Biochemist: What is the target, and where does the antibody sit? These are the starting sequences.

Target: MEDVYTRLVELLTSTFGLDADSISPTSTLSALELDSLALVELSVAAQEEFEVSIEDNEMEPESTVGQAAEIISQKMVTVR

Antibody Fv: VH: QVQLQQPGTELVNPGASLKMSCKTSGYTFTKYNIHWVKQTPGQGLEWIGAIYPGNGGTSYSQKFKGKATLTTDTSSSTAYMQLSSLTSEDSAVYYCARLFFYDGTYWGQGTSVTVSS VL: QIVLTQSPSSLAVSVGEKVTLSCKSSQSLQMSGSKESALAWYQQKSGRSPKLLLHWASIRASGVPDRFTGSGSGTDFTLTISSVKAEDLAVYYCQQYFDEPLTFGGGTKLEIK

Predicted complex (target, then binder):
Amino acid sequence: MEDVYTRLVELLTSTFGLDADSISPTSTLSALELDSLALVELSVAAQEEFEVSIEDNEMEPESTVGQAAEIISQKMVTVR
Amino acid sequence: QVQLQQPGTELVNPGASLKMSCKTSGYTFTKYNIHWVKQTPGQGLEWIGAIYPGNGGTSYSQKFKGKATLTTDTSSSTAYMQLSSLTSEDSAVYYCARLFFYDGTYWGQGTSVTVSS
Amino acid sequence: QIVLTQSPSSLAVSVGEKVTLSCKSSQSLQMSGSKESALAWYQQKSGRSPKLLLHWASIRASGVPDRFTGSGSGTDFTLTISSVKAEDLAVYYCQQYFDEPLTFGGGTKLEIK
């Protein structure tokens, strides 16, 4: 989970200009002030970065950054 | 309400295989990993592995590779774990669990497996 | 793999007493760039499945009483029960979710005098 979390934080900072020091695993996406368009943009960016499919209801305003990282981690290379 | 239902007891012969079920309800089965955990008095709680029903991807603890096989049936929202070549060391309680800490964790009641001669 | 060491292995206390349980990790569980550590605490009563008490070391799960508090970060973690009740008779486990394989501590058995 740590690796996916770190890369997700980097994506948030680079895509939306957020301060990395303001992001924690318990931060909700709404607390980071990402509106509905920003959440769509985040989903698209994350699908490209991690090469995973993300459903509309998997990145919601109530989701935390830690929860998003866990969702992505579940979908990445889990067959080994 | 989220529920994971497991059979309570399984008695099996050494050398056999056992496929146990974990029937889920109350949530979208394909969105969350199902984890499997072994509990014994001497070894405590041991993580076996996890399966993501959305794509069938699996991850196994090295100790359980070749021993455990995780599968799902999305049409019935059921996860399965098969244990092969059973020995007395496989006697334990086996849990399935949804470990998604933001929303809390949900555990089955456990399947008590006894391997007898 | 990450080893979690719990102490004491067992203890007995009277109702109303304060209890502190220790969990030590063989490596830091602190998430990069944050203060949070990827550690959970569970309560398991005899014959039952584990119940989540705390996650991110200190955040109580829904429905968990205020008397359960968690502290610590990095490698050293503490579960505190501020005023023990008879219903708190259980084994308490810590578990890390920083990296796979997921691992559990050996448990601390809490007995009520």

Structural biologist: It is an acyl carrier protein from Streptomycetaceae. The antibody's heavy chain (HC) meets the target helix around Gln67 to Lys75, while its light chain (LC) covers the N-terminus and the Ser24 to Thr26 loop. Each chain is numbered sequentially, and residues without a chain label are the target's. All structures and outcomes here are computed, with nothing measured in a lab.

Biochemist: The first round is HC Phe100→Pro/LC Met31→Leu. The phenylalanine lies against Gln67, Glu70 and Ile71, the methionine against Tyr5 and Pro25. What happens?

Structural biologist: The pair is predicted to weaken binding, so the starting design stays. No reliable pose emerges, and neither mutation can be blamed individually.

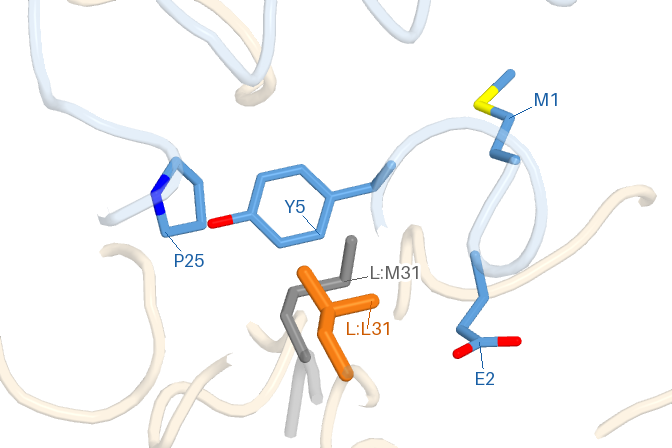
LC Met31→Leu, with the old side chain gray, the new one orange, and target Met1, Glu2, Tyr5 and Pro25 blue. Throughout, dashed lines are the polar contacts of just the one model drawn; the text follows the consensus of the predictions, so the two can differ.

Biochemist: What about LC Phe98→Tyr, where the ring rests on Glu2?

Structural biologist: Computed binding is essentially unchanged, and phenylalanine stays. Tyrosine makes the same contact, its hydroxyl apparently adding nothing.

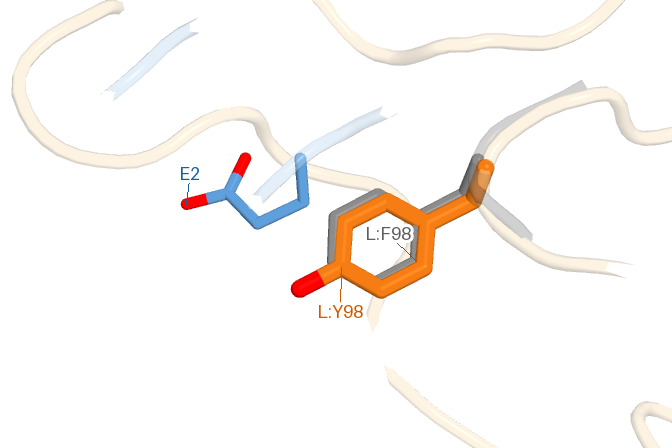
LC Phe98→Tyr beside target Glu2.

Biochemist: HC Tyr102→Gly removes a ring that touches Thr64 and Gln67. The result?

Structural biologist: It is predicted to boost binding and becomes the current lead. The glycine backbone hydrogen-bonds to Gln67 and Glu70, although some LC contacts with Ser24, Pro25 and Thr26 go. Without the ring, the main chain can probably approach the helix more closely.

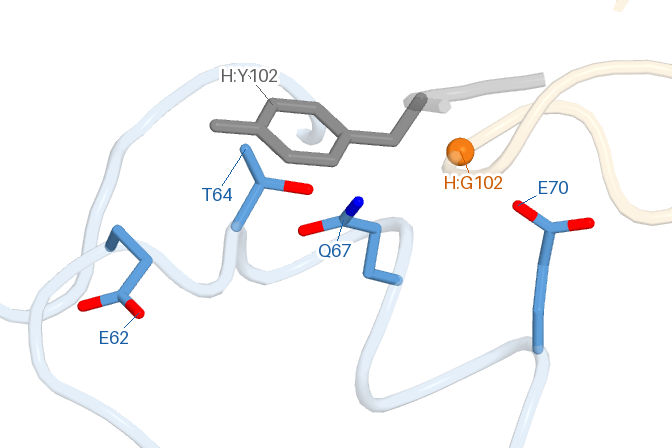
HC Tyr102→Gly with target Thr64, Gln67 and Glu70.

Biochemist: And LC Glu36→Met? The glutamate leans on Pro25.

Structural biologist: The predicted effect is neutral, so it isn't kept. Methionine reaches Thr26 as well as Pro25, with no evident benefit.

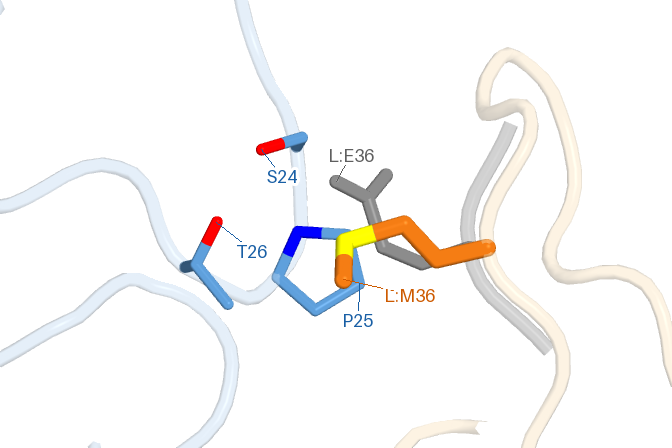
LC Glu36→Met near target Ser24, Pro25 and Thr26.

Biochemist: HC Asn33 nestles against Gln74 and hydrogen-bonds to it through its own backbone. How does HC Asn33→His fare?

Structural biologist: Computed binding goes down sharply. The pose is too uncertain to read contacts from, though a rigid ring may fit poorly where the small amide sat.

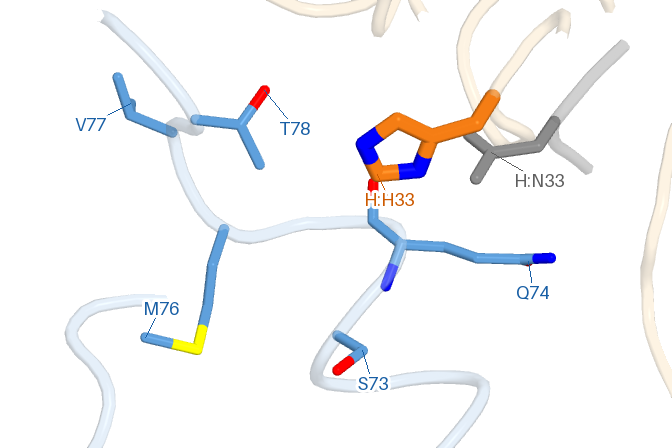
HC Asn33→His with target Ser73, Gln74 and Val77.

Biochemist: HC Tyr52→Pro replaces a ring lying across Gln74 and Lys75. What follows?

Structural biologist: A large predicted loss. Proline only grazes Gln74, and hydrogen bonds from HC Lys31 to Gln74 and from HC Asn55 to the Lys75 backbone disappear. It probably both removes packing surface and distorts the loop.

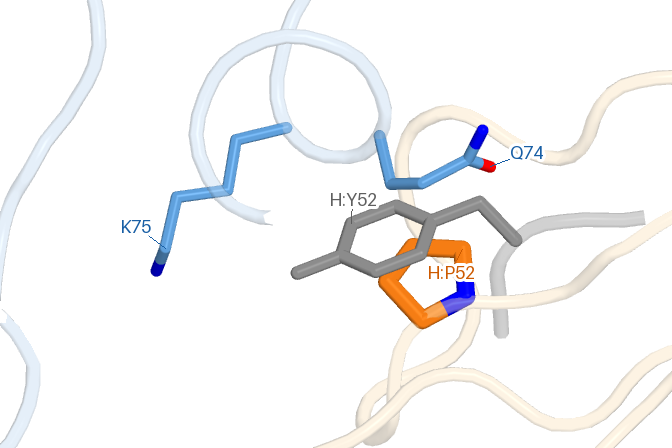
HC Tyr52→Pro beside target Gln74 and Lys75.

Biochemist: What of HC Tyr32→Leu? That tyrosine only brushes Gln74.

Structural biologist: The predicted effect is negative. Leucine is equally peripheral, but HC Lys31 and HC Phe100 lose contacts with Gln74, and LC Ser32 loses a hydrogen bond to Glu2. The tyrosine may brace the surrounding loops.

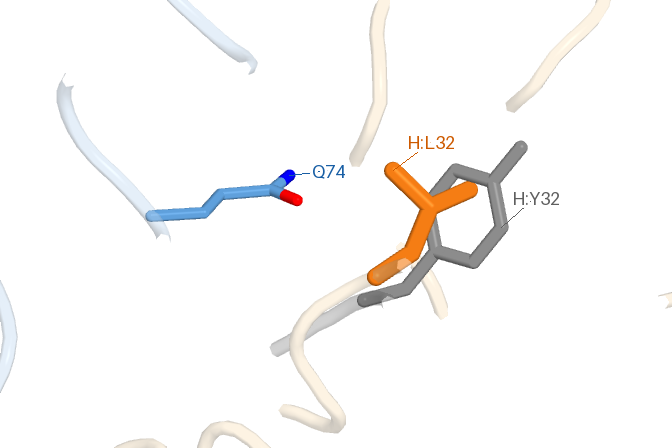
HC Tyr32→Leu near target Gln74.

Biochemist: Next is HC Phe101→Lys/LC Gly33→Ile. The phenylalanine's backbone hydrogen-bonds to Glu70, and the glycine skims Ala20 and Ile23.

Structural biologist: Together they are predicted to diminish binding greatly. With no dependable pose, contacts cannot say whether the new charge, the added bulk or both are responsible.

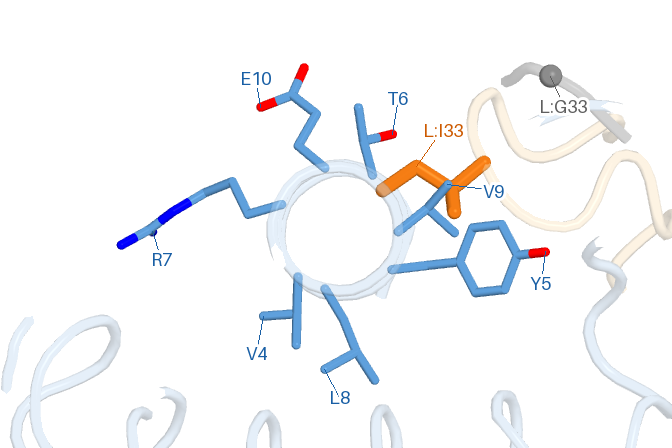
LC Gly33→Ile, laid onto the earlier design's pose, with target Val4 through Glu10.

Biochemist: Back to the asparagine against Gln74: what does HC Asn33→Tyr do?

Structural biologist: Computed binding goes down. Tyrosine keeps those contacts and reaches Val77, but HC Lys31 and HC Phe100 let go of Gln74, and HC Asn55 switches its hydrogen bond from the Lys75 backbone to that of Val77. A ring here seems to unsettle its neighbours. Size alone isn't the explanation, since the smaller histidine fares worse.

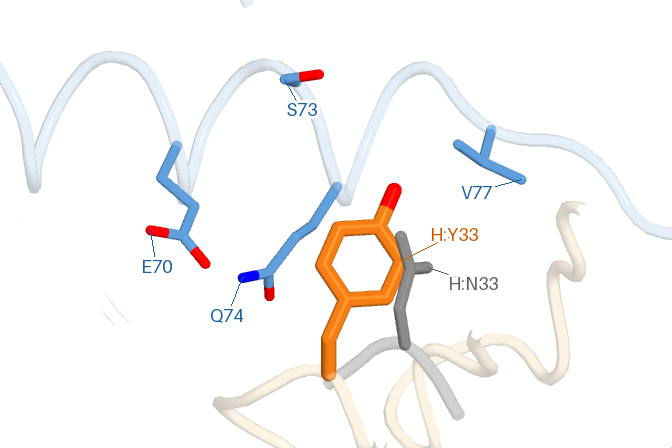
HC Asn33→Tyr with target Glu70, Ser73, Gln74 and Val77.

Biochemist: And LC Glu36→Leu, again replacing the glutamate on Pro25?

Structural biologist: Predicted binding holds level, and glutamate stays. Like methionine, leucine touches Pro25 and Thr26, suggesting that extra hydrophobic surface here is tolerated but unrewarded.

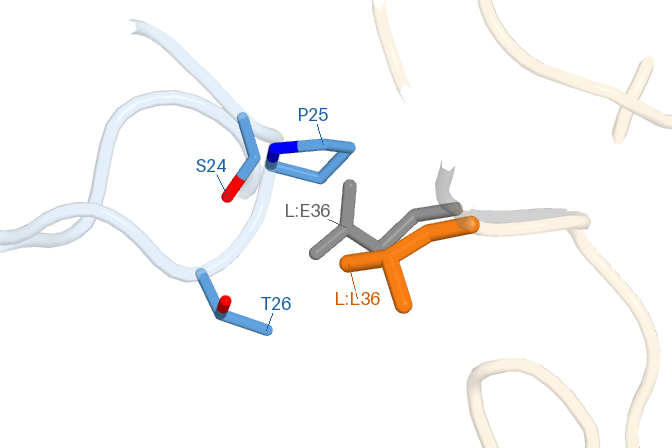
LC Glu36→Leu near target Ser24, Pro25 and Thr26.

Biochemist: In HC Asp103→Glu/LC Met31→Asp, the original aspartate hardly reaches Gln67, while the methionine contacts Met1, Glu2 and Tyr5. How does that round go?

Structural biologist: It brings a predicted gain, and both mutations enter the current lead. The pose shifts. HC Glu103 remains marginal, while LC Asp31 sits against Glu2 and Thr6 and hydrogen-bonds to Thr6. LC Ser34 replaces LC Ser32 in bonding to Glu2, and HC Phe101 settles onto Glu70. These contacts may outweigh repulsion between LC Asp31 and nearby Glu2 and Asp3, but neither mutation can take sole credit.

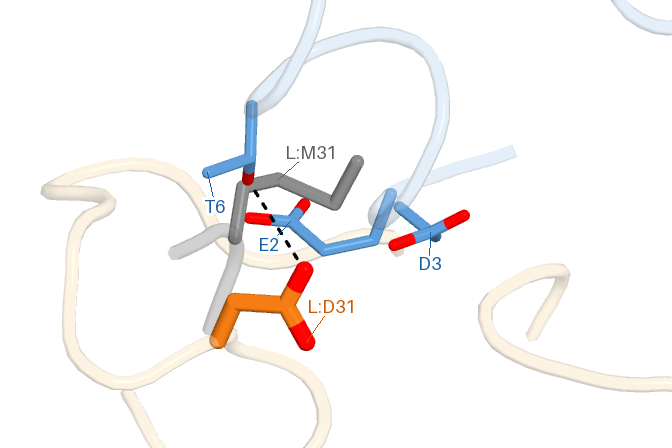
LC Met31→Asp, with the old binder laid onto the new pose, beside target Glu2, Asp3 and Thr6.

Biochemist: LC Asp31→Leu then removes both that like charge and the group bonding to Thr6. Which way does it go?

Structural biologist: It is predicted to weaken binding. Leucine rests on Glu2 and Tyr5, and several surrounding contacts revert to their earlier pattern. That suggests the aspartate helps hold the shifted arrangement despite its acidic neighbours.

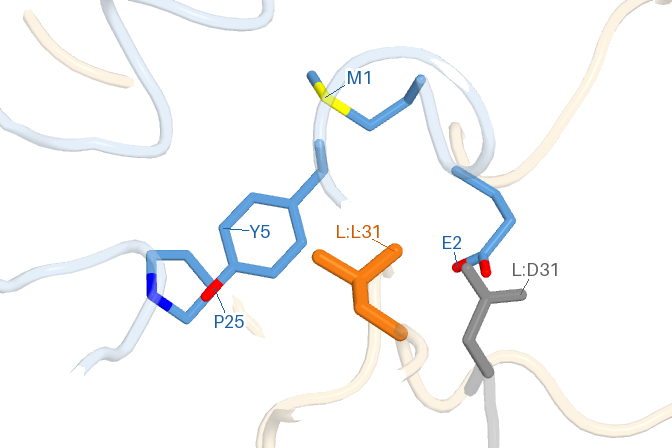
LC Asp31→Leu, with the old binder laid onto the new pose, near target Met1, Glu2, Tyr5 and Pro25.

Biochemist: How about HC Asn33→Gln? The asparagine still has its packing and backbone hydrogen bond with Gln74.

Structural biologist: Computed binding goes up, making this the current lead. Glutamine preserves those contacts and adds a hydrogen bond to the Gln74 backbone, while HC Asn55 now touches Val79. The extra methylene probably brings the amide within reach without a ring's rigidity.

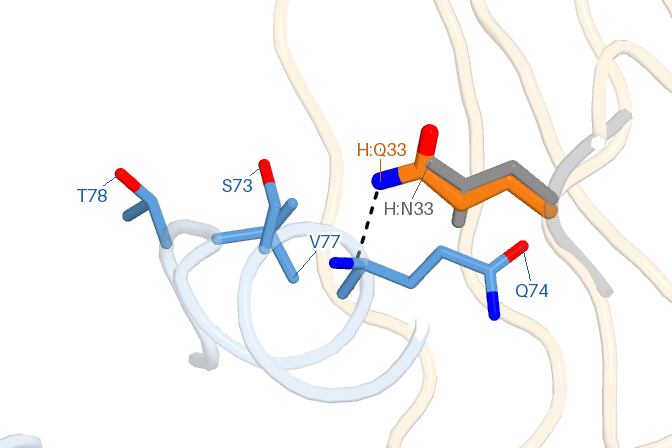
HC Asn33→Gln with target Ser73, Gln74, Val77 and Thr78.

Biochemist: Now HC Tyr52→Arg/LC Ile59→Val. The tyrosine covers Gln74 and Lys75, the isoleucine Pro25 and Thr26.

Structural biologist: The predicted effect is strongly negative, and no trustworthy pose remains. A positive charge beside Lys75 could be unfavorable, and losing the ring would fit the proline result, but the shorter valine may contribute too.

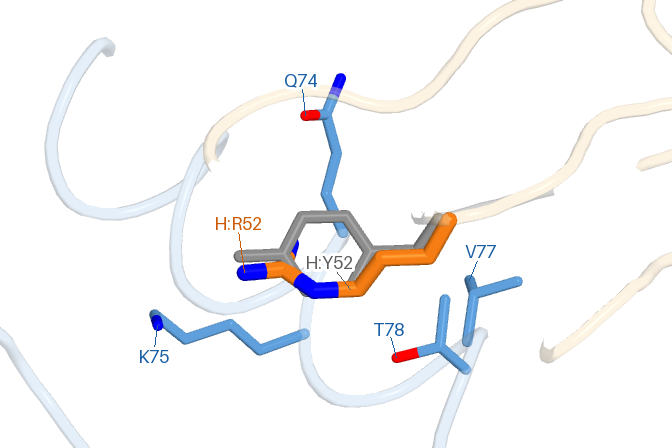
HC Tyr52→Arg with target Gln74, Lys75, Val77 and Thr78.

Biochemist: What does HC Phe100→Pro do alone? Its ring now spans Gln67, Glu70, Ile71 and Gln74.

Structural biologist: It is predicted to diminish binding severely. Proline makes no lasting target contact, and backbone hydrogen bonds from HC Phe101 to Glu70, HC Gly102 to Gln67 and HC Lys31 to Gln74 vanish. The ring likely anchors its loop along the helix, and proline may also bend that loop.

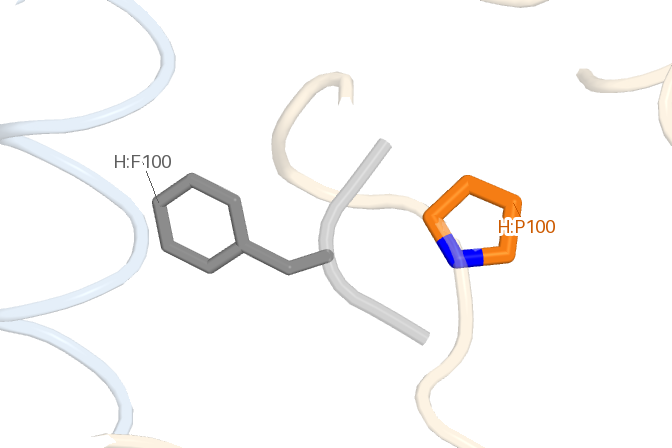
HC Phe100→Pro, with the old binder laid onto the new pose and no target residue close enough to draw.

Biochemist: HC Gln33→His replaces the amide that bonds to the Gln74 backbone. What is the outcome?

Structural biologist: A large predicted loss. There is no clear pose to interpret, but histidine now looks a poor substitute for either amide.

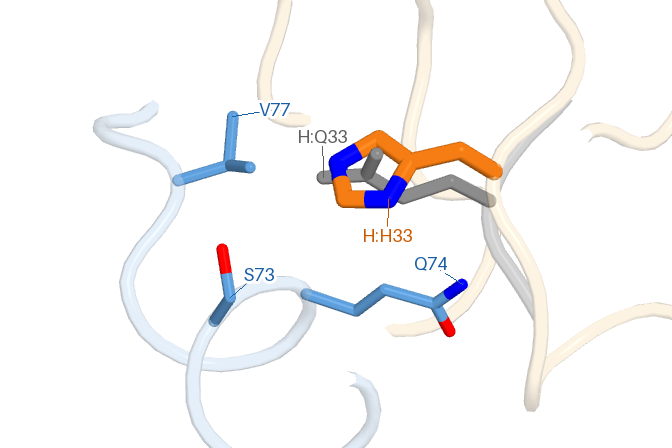
HC Gln33→His near target Ser73, Gln74 and Val77.

Biochemist: And HC Gly102→Phe/LC Gln30→Leu? The glycine backbone bonds to Gln67 and Glu70, and the glutamine just grazes Glu2.

Structural biologist: Computed binding goes down steeply. Phenylalanine contacts Pro25, Thr26, Gly66 and Gln67, keeping the backbone bond to Glu70 but not to Gln67. Leucine has no stable contact, and the bonds from HC Thr58 to Thr78 and LC Asp31 to Thr6 are lost. A ring obstructing close approach would match the earlier tyrosine result, though this round doesn't separate the mutations.

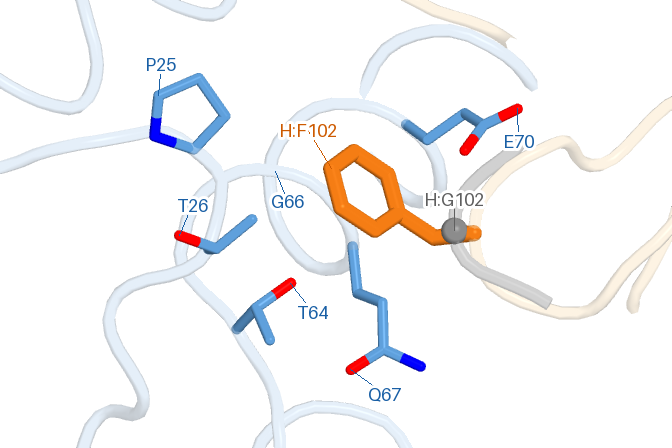
HC Gly102→Phe with target Pro25, Thr26, Gly66, Gln67 and Glu70.

Biochemist: What about HC Gln33→Glu/LC Leu29→Ser? The glutamine engages Gln74, while the leucine scarcely meets Glu2.

Structural biologist: That pair is predicted to weaken binding greatly. Glutamate stays against Gln74 but loses the bond to its backbone, plausibly because a carboxylate cannot donate a hydrogen bond. Serine makes no persistent contact, and LC Asp31 loses its Glu2 packing and Thr6 bond, so the leucine may have supported that loop. Either mutation could be responsible.

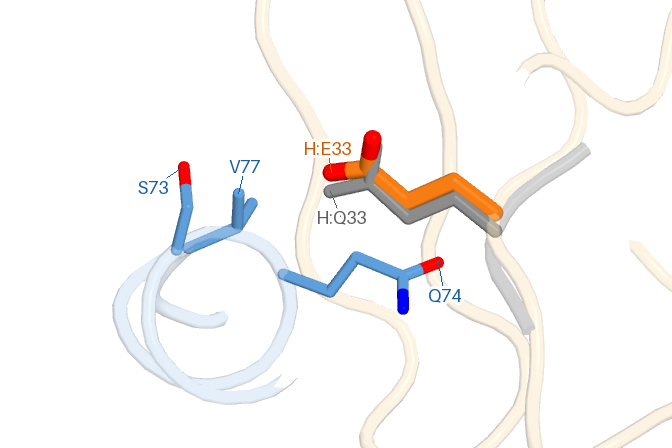
HC Gln33→Glu near target Ser73, Gln74 and Val77.

Biochemist: Which design comes out best overall?

Structural biologist: The one carrying HC Asn33→Gln/HC Tyr102→Gly/HC Asp103→Glu/LC Met31→Asp. It has a confidently modelled interface and a large predicted gain over the start.

Its sequence is: VH: QVQLQQPGTELVNPGASLKMSCKTSGYTFTKYQIHWVKQTPGQGLEWIGAIYPGNGGTSYSQKFKGKATLTTDTSSSTAYMQLSSLTSEDSAVYYCARLFFGEGTYWGQGTSVTVSS VL: QIVLTQSPSSLAVSVGEKVTLSCKSSQSLQDSGSKESALAWYQQKSGRSPKLLLHWASIRASGVPDRFTGSGSGTDFTLTISSVKAEDLAVYYCQQYFDEPLTFGGGTKLEIK

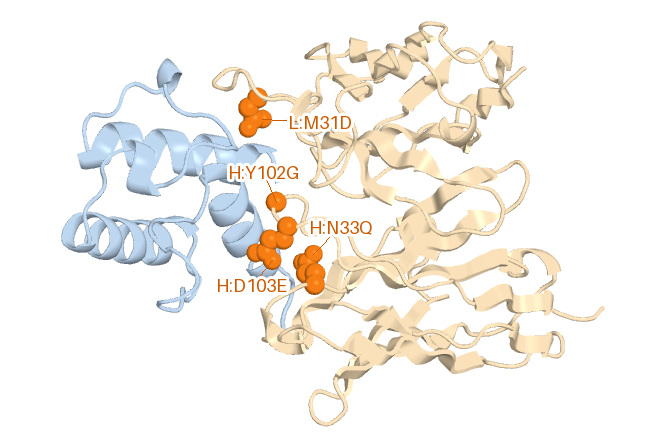
The whole final complex, with the target pale blue, the binder pale orange and side chains that differ from the start as orange spheres.

Biochemist: So what does this target want from a binder?

Structural biologist: The predictions favor a close fit along the Gln67 to Lys75 helix. That means aromatic rings at HC positions 52 and 100, a neutral amide at HC 33, preferably glutamine, and glycine at HC 102 so that the backbone can bond to Gln67 and Glu70. Near the target's N-terminus, they favor aspartate over leucine at LC 31, where it bonds to Thr6 despite nearby acids. LC 36 and LC 98 tolerate the changes tried, without gain.

They argue against proline at HC 52 or 100, rings at HC 33 and probably bulk at HC 102. They also favor keeping HC Tyr32, which hardly touches the target but appears to support residues that do.